The target is the ATPase component of an ABC-type transport system.

Target sequence: MNAVNLEKLSFSWAGQKPTLDIPAWQVKQGETVLLRGPSGSGKSTLLSLLAGINTPEQGRLDLFDTAFSSLSGRQRDRYRADNIGYIFQQFNLLPYLSALDNALLACQFSKKRRQRLAEKGTSAEATALEMLKRLGLSSEQIQQQAHTLSVGQQQRVAAARALLGAPKLLIADEPTSALDAEHRDTFIQLLLELSSQNNTTVIFVTHDAALSSYFDKHVELNELNRAGAKS

Starting minibinder: SKARKRFKKRLKKLIKKMYKQAAPSLKDLVQRQIDQVDDDDMVFPDLLALLLVLPSVSQELVDAFEALVKEYIRVFL

A model of the two together, with the target as the first chain:
Amino acid sequence: MNAVNLEKLSFSWAGQKPTLDIPAWQVKQGETVLLRGPSGSGKSTLLSLLAGINTPEQGRLDLFDTAFSSLSGRQRDRYRADNIGYIFQQFNLLPYLSALDNALLACQFSKKRRQRLAEKGTSAEATALEMLKRLGLSSEQIQQQAHTLSVGQQQRVAAARALLGAPKLLIADEPTSALDAEHRDTFIQLLLELSSQNNTTVIFVTHDAALSSYFDKHVELNELNRAGAKS
Amino acid sequence: SKARKRFKKRLKKLIKKMYKQAAPSLKDLVQRQIDQVDDDDMVFPDLLALLLVLPSVSQELVDAFEALVKEYIRVFL
């Protein structure tokens, strides 16, 4: 029941020393993981592999029942659209689309996400409205263009976009770095609550140790990654 | 259809412009999206991939991308 399985995984950027050398790492389906590491520890590189942007040079990366690192680039892109929610550090909302229209994007671009909602007897629009309200947006804010929303409101729209249509895996890349502690803690609690409803596995990447109590597991990348260690 | 074919041509042209501005680490990903636009069973490439590129491209390209996304949703969905 692994969500993530890495075996003897290595990766180097062209012409550089290895960025990642991870003998083993496993995340169980439905677990919530806080992944920590300082700048330069290989976090961004690891996330790029988990999202299928890059592939390992050696070893194996499985996502759930899929040999993900063996897929073609096109197959990884389709898998990502259907099964991976992603919250960017800068959120990457489309500024002149409303909060609602931004939240709907993942489902507009994934037939499988729409099918999961239809099988539950709901639509993407109805579900997005409910989710945005649970994330604390007013009816007026839901219809506002993204650029007019506060940073915290934009973050919540990005979370709705990532979670709509029940992805198997959610990756959140330092999504709270611009927030004060109160708004950060509230966001994390809401995110984890929404994720648990569909047994979504969560990998939340941060440098902040203070968040550990919210998550099932805590991982220091430097403890997984042997790259840069004495060999 | 002809409208679908014209839309795909405009989208491909935009993604090629995004490729020129994309960070080096993202260029292979963006090239895959360019290649996939011509696929008969794909109308719009991987949204997440293109969202990754937005911070590295000009506001002009972000605006053009948003306009094509809005058109896709309204006309083809």

All the structures and binding effects that follow come from computation, not from measurement.

Does the F44W candidate bind the target more tightly or more loosely than the starting design? Neither: it is predicted to bind about as well. Phe44, in the binder's third helix, rests against the target's Phe109, and tryptophan does the same. The larger ring finds no new partner, which may be why it brings no gain, and we keep the starting design.

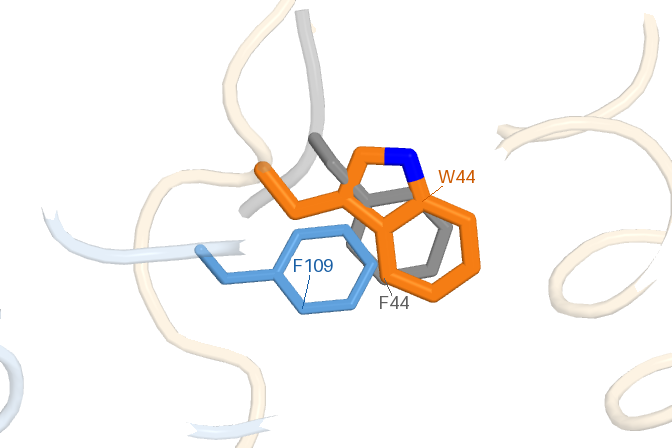
F44W beside the target's Phe109, with the old side chain in gray, the new one in orange and the target in blue. In every panel, a dashed line is a polar contact in that particular model; the text follows the consensus of the predictions, so the two can differ.

Is it true that F65S makes a poorer binder? Yes, according to the prediction. Phe65, in the binder's fourth helix, lies against Leu94 in a target loop, whereas the small, polar serine makes no lasting contact. The binder's Leu54 now reaches Leu94 and its Leu47 reaches the target's Ala106, but these additions apparently cannot replace the hydrophobic surface of the ring.

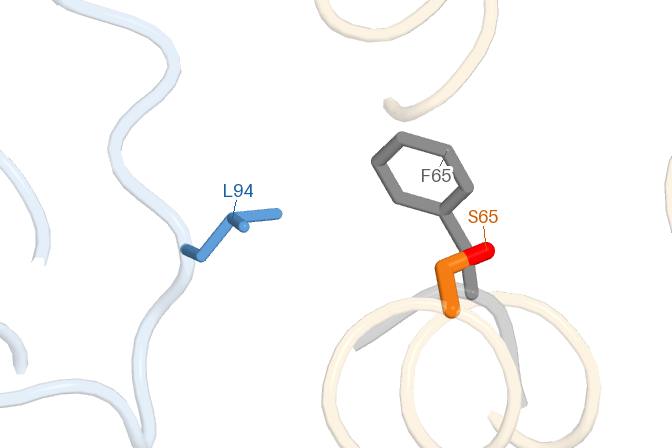
F65S, shown with the target's Leu94.

Does R32E/E66I weaken binding? Yes, the computed binding is weaker. In the binder's second helix, Arg32 forms a salt bridge with the target's Asp77 and touches Gly73; glutamate trades these for a salt bridge with the target's Arg76. In the fourth helix, Glu66 hydrogen-bonds to the backbone of the target's Tyr96 and Leu97, while isoleucine offers only packing, against Leu94 and Pro95 of the same loop. Either mutation, or both, could be responsible.

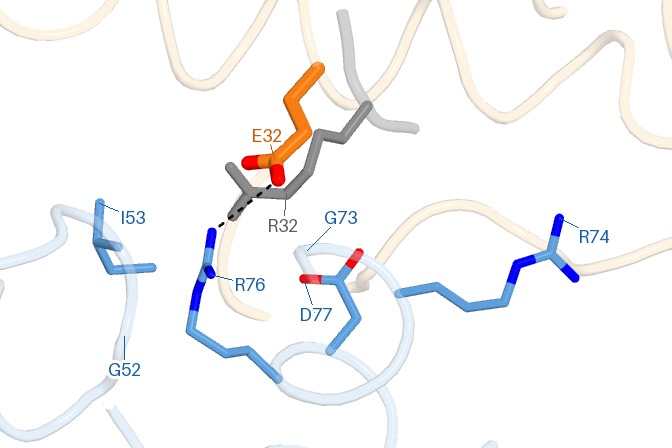
R32E among the target's Gly73, Arg74, Arg76 and Asp77.

Would you say A49P hurts or helps? It is predicted to hurt. Both alanine and proline only graze the target's Arg80, so the direct contact explains little. Proline lacks a backbone amide hydrogen and may disturb the binder's third helix. That would fit the losses further away: the binder's Glu66 gives up its hydrogen bond to the target's Leu97, and its Val69 leaves the target's Leu94.

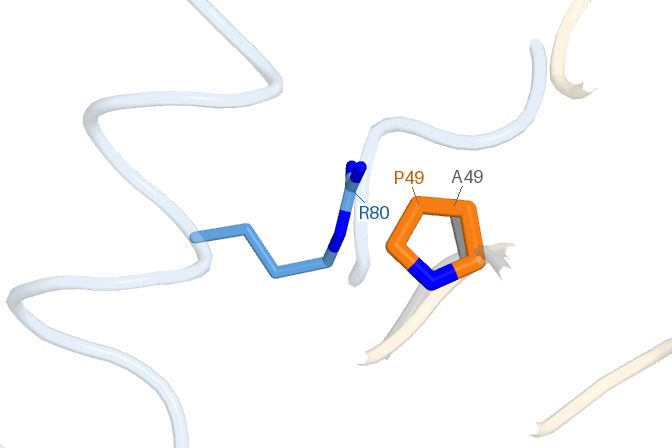
A49P, shown with the target's Arg80.

If S25V/L51Q were the only difference from the best design so far, would binding stay the same? No, it would be expected to decrease. Valine at binder position 25 touches the target's Trp13 just as serine does. Glutamine at 51 keeps the target's Phe88 and adds a hydrogen bond to the backbone of Asn92, but loses Leu94. A polar amide may suit this hydrophobic patch poorly, though the two mutations are not tested apart.

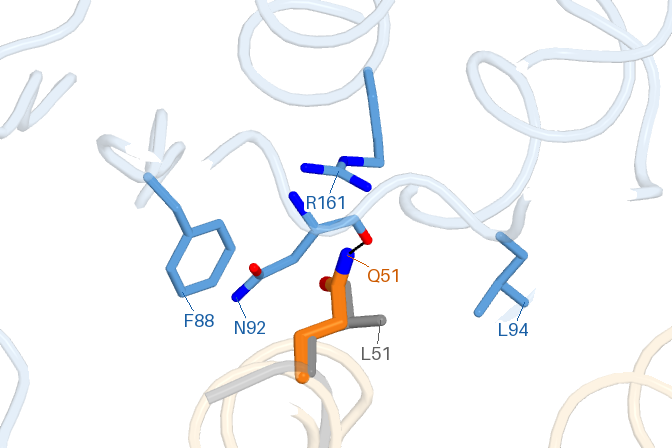
L51Q among the target's Phe88, Asn92, Leu94 and Arg161.

Does E66W make the binder hold on more tightly or more loosely? Far more loosely, in the prediction. Tryptophan still touches the target's Leu94 and Leu97, but the contact with Tyr96 and the hydrogen bonds to the loop's backbone are gone. A carboxylate is well suited to accepting hydrogen bonds from backbone amides, and an indole cannot fill that role. Its bulk may add to the cost.

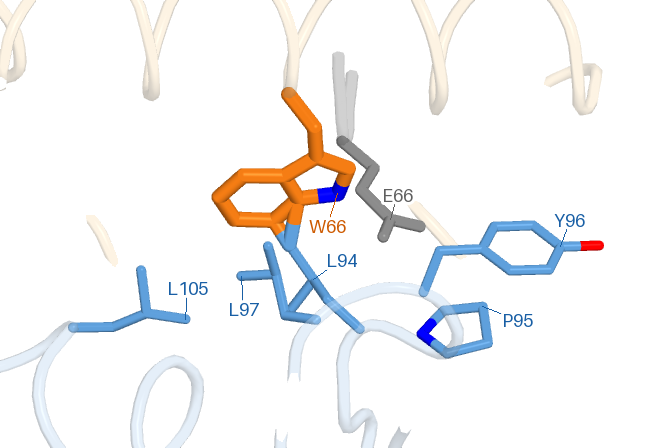
E66W beside the target's Leu94, Pro95, Tyr96 and Leu97.

Suppose a colleague says that F44W/I73M binds more poorly: would you agree? The prediction does not, as binding is comparable. Trp44 of the binder again meets the target's Phe109. At position 73, in the fourth helix, methionine exchanges isoleucine's contact with the target's Gln108 for contacts with Asp101 and Leu105. This looks like an even trade, and neither mutation is kept.

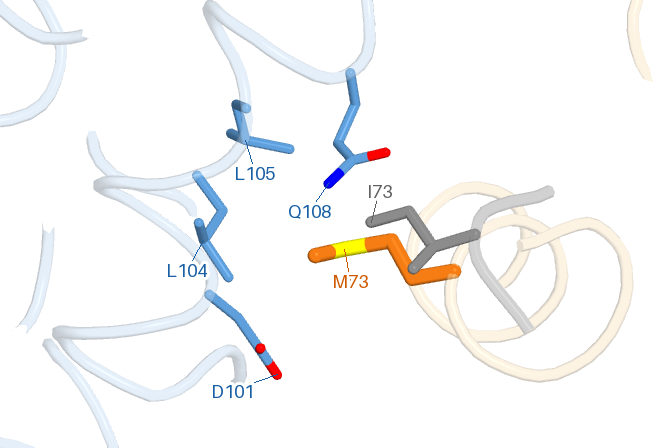
I73M among the target's Asp101, Leu104, Leu105 and Gln108.

Is binding weakened by D39L/D46Y? Yes, as modelled. The binder's Asp39, in a loop, forms a salt bridge with the target's Arg74, and its Asp46 forms one with Arg80. Leucine merely brushes Arg74, tyrosine finds no stable partner, and the binder's Gln36 loses its hydrogen bond to the target's Asp77. Lost charge pairing on this arginine-rich helix is a likely cause, although we cannot divide the cost between the mutations.

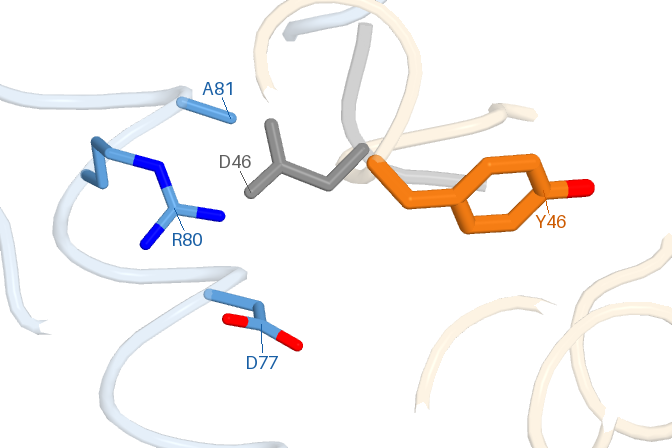
D46Y, shown with the target's Asp77, Arg80 and Ala81.

Does F44N help the binder or hurt it? Neither, by the computation. Asparagine gives up the contact with the target's Phe109 and makes no consistent one in its place. Nearby, the binder's Leu48 gains the target's Ala106 while its Leu47 loses Leu105. Since phenylalanine, tryptophan and asparagine fare alike, an aromatic ring at 44 seems dispensable.

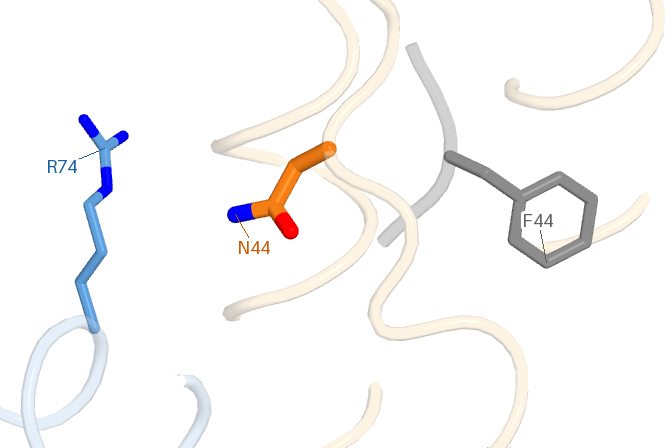
F44N near the target's Arg74, with the old binder laid onto the new pose.

Would binding remain the same with R32E/E66W? No, it is predicted to fall sharply. The mutations remove the binder arginine that pairs with the target's Asp77 and the glutamate that bonds to the backbone of the target's Tyr96 and Leu97. This candidate cannot be placed on the target reliably, so its new contacts are unknown. E66W alone is already very costly and could account for much of the drop.

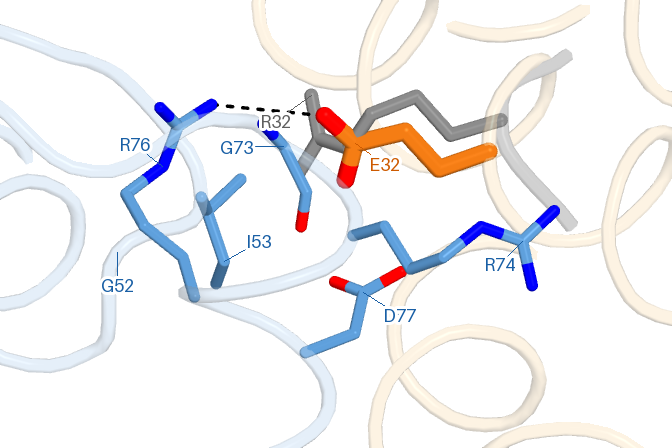
R32E, shown with the target's Gly73, Arg76 and Asp77.

With L47A, is binding tighter or looser? Neither: the modelled binding is about the same. Leu47, in the binder's third helix, lies against the target's Leu105 and Phe109, and alanine retains only Phe109. The extra reach of leucine appears to contribute little, and the starting design remains the best design so far.

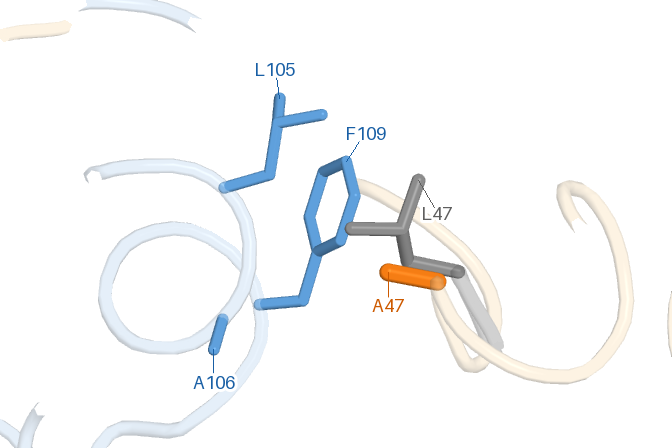
L47A beside the target's Leu105, Ala106 and Phe109.

Is it fair to say that F44D/E66L binds more poorly? Yes, and the predicted loss is large. The binder's Asp44 still touches the target's Phe109, and its Leu66 preserves the packing against the target's Leu94, Tyr96 and Leu97, but without the backbone hydrogen bonds. Aspartate may share the blame. Still, every candidate that replaces Glu66 does worse, which suggests that packing alone is not enough at this loop.

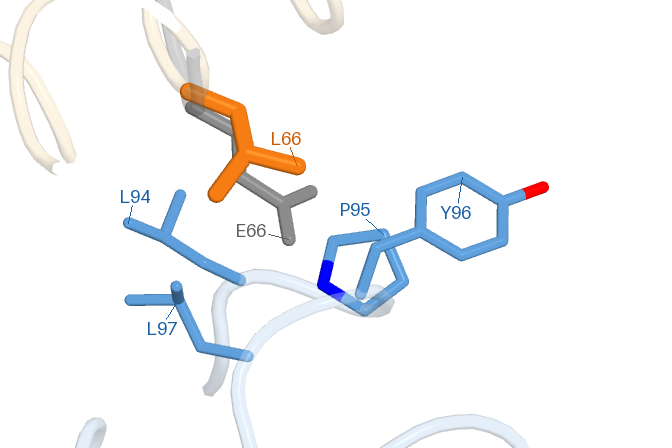
E66L beside the target's Leu94, Pro95, Tyr96 and Leu97.

Does F44G weaken binding? No, it greatly strengthens the predicted binding. Glycine has no side chain to lay against the target's Phe109, but its backbone hydrogen-bonds to the target's Arg78. The binder's Met42 also reaches Arg78, and its Val43 takes up Phe109, while contacts with the target's Trp13 and Asn92 are lost. Simply removing the ring is unlikely to be the reason, since asparagine brings no gain. Perhaps glycine's small size and backbone freedom let this stretch settle closer to the target. F44G is carried forward as the best design so far.

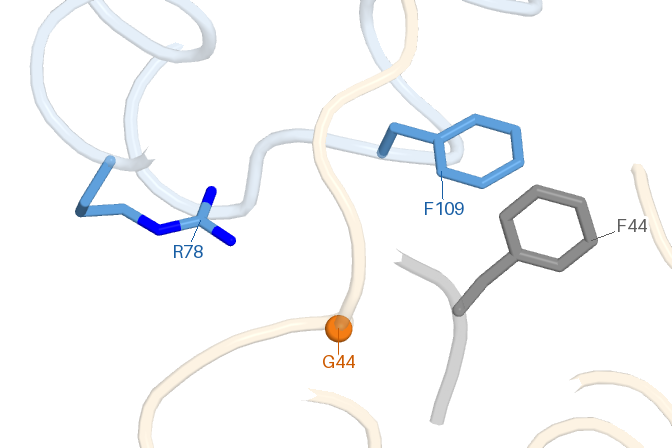
F44G, shown with the target's Arg78 and Phe109.

Added to that design, does L51T hurt or help? It hurts the computed binding. The binder's Leu51 sits against the target's Phe88, whereas the shorter, more polar threonine only skims Phe88, Asn92 and Leu94. The binder also shifts, and its Met42 leaves the target's Arg78. Together with the earlier glutamine candidate, this suggests that position 51 needs a hydrophobic side chain with enough reach.

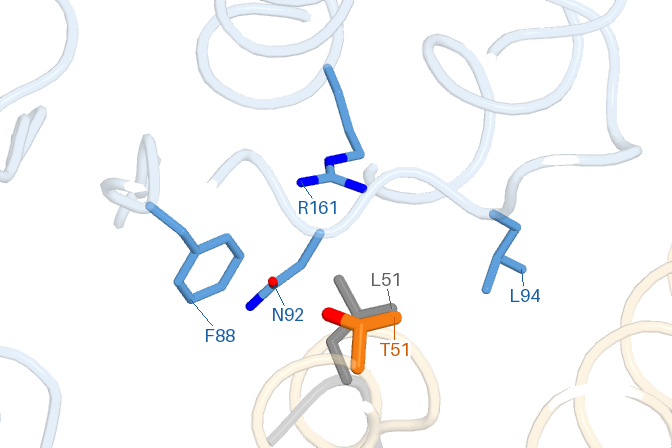
L51T among the target's Phe88, Asn92, Leu94 and Arg161.

If L52V were the only change to the best design so far, would binding hold steady? No, it is expected to decline. Leu52, in the binder's third helix, spans the target's Ile53 and Phe88, and valine reaches only Phe88. Again the binder moves and its Met42 loses the target's Arg78. Valine is probably too short to fill this hydrophobic site.

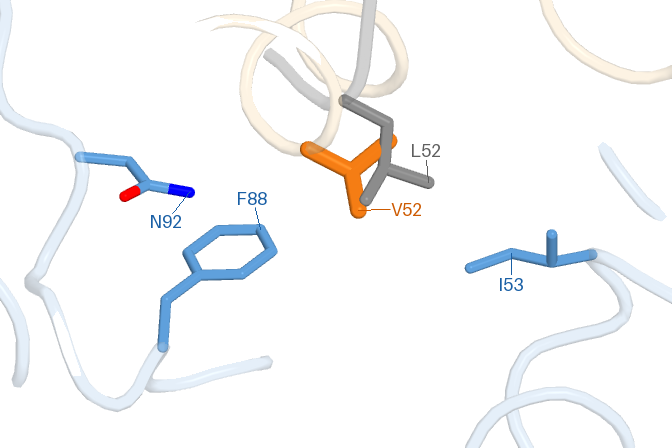
L52V beside the target's Ile53, Phe88 and Asn92.

Does S25T/L52F bind more tightly or more loosely than the best design so far? More tightly, the prediction says, and both mutations are kept. The binder's Thr25 meets the target's Trp13, which Ser25 no longer holds in the F44G design. Phe52 keeps the target's Ile53 and Phe88 and extends to Ala51, Arg80 and Tyr86. As the binder repositions, its Leu26 reaches the target's Ile53 and its Asp41 backbone bonds to Arg78, though its Met42 and Val43 let go of Arg78 and Phe109. Fuller packing at 52 would fit the valine result, but neither mutation can be credited alone.

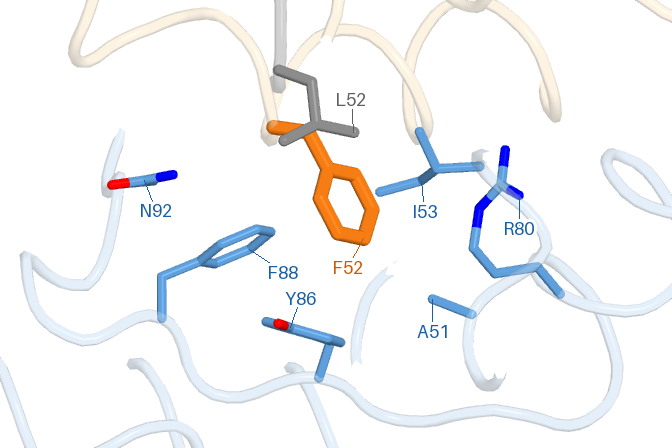
L52F among the target's Ala51, Ile53, Arg80, Tyr86 and Phe88.

The best design overall carries S25T/F44G/L52F. Its interface is modelled with confidence, and it is predicted to bind far better than the starting design.

Final sequence: SKARKRFKKRLKKLIKKMYKQAAPTLKDLVQRQIDQVDDDDMVGPDLLALLFVLPSVSQELVDAFEALVKEYIRVFL

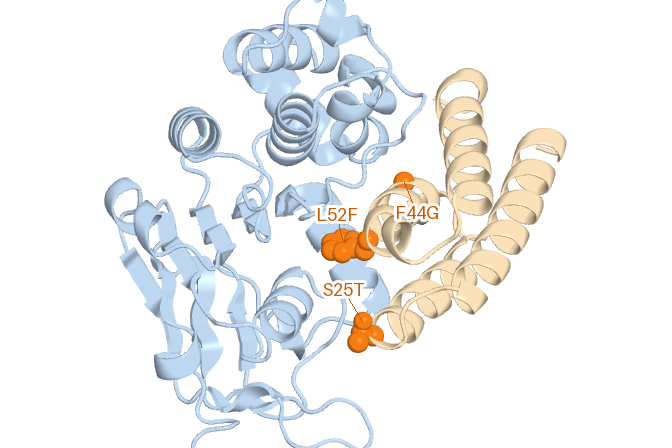
The whole final complex, with the target in pale blue, the binder in pale orange and the side chains that differ from the start as orange spheres.

So what does this target want from a binder? Around the target's Ile53, Tyr86 and Phe88, the predictions favor substantial hydrophobic side chains: leucine at binder position 51 and phenylalanine at 52, the latter tested only alongside threonine at 25. At the target loop running from Leu94 to Leu97, they favor the binder's Phe65 for packing and its Glu66 for hydrogen bonds to the backbone. Along the target's charged helix, they favor keeping the binder's Arg32, Asp39 and Asp46, although that evidence comes from paired mutations. At binder position 44 they strongly prefer glycine to the other residues tried, while positions 47 and 73 tolerate alanine and methionine, respectively.

The predictions argue against shorter or polar side chains at 51 and 65, a smaller one at 52, proline at 49 within the third helix, and above all the exchange of Glu66 for a hydrophobic residue that can touch the target's loop but does not hydrogen-bond to it.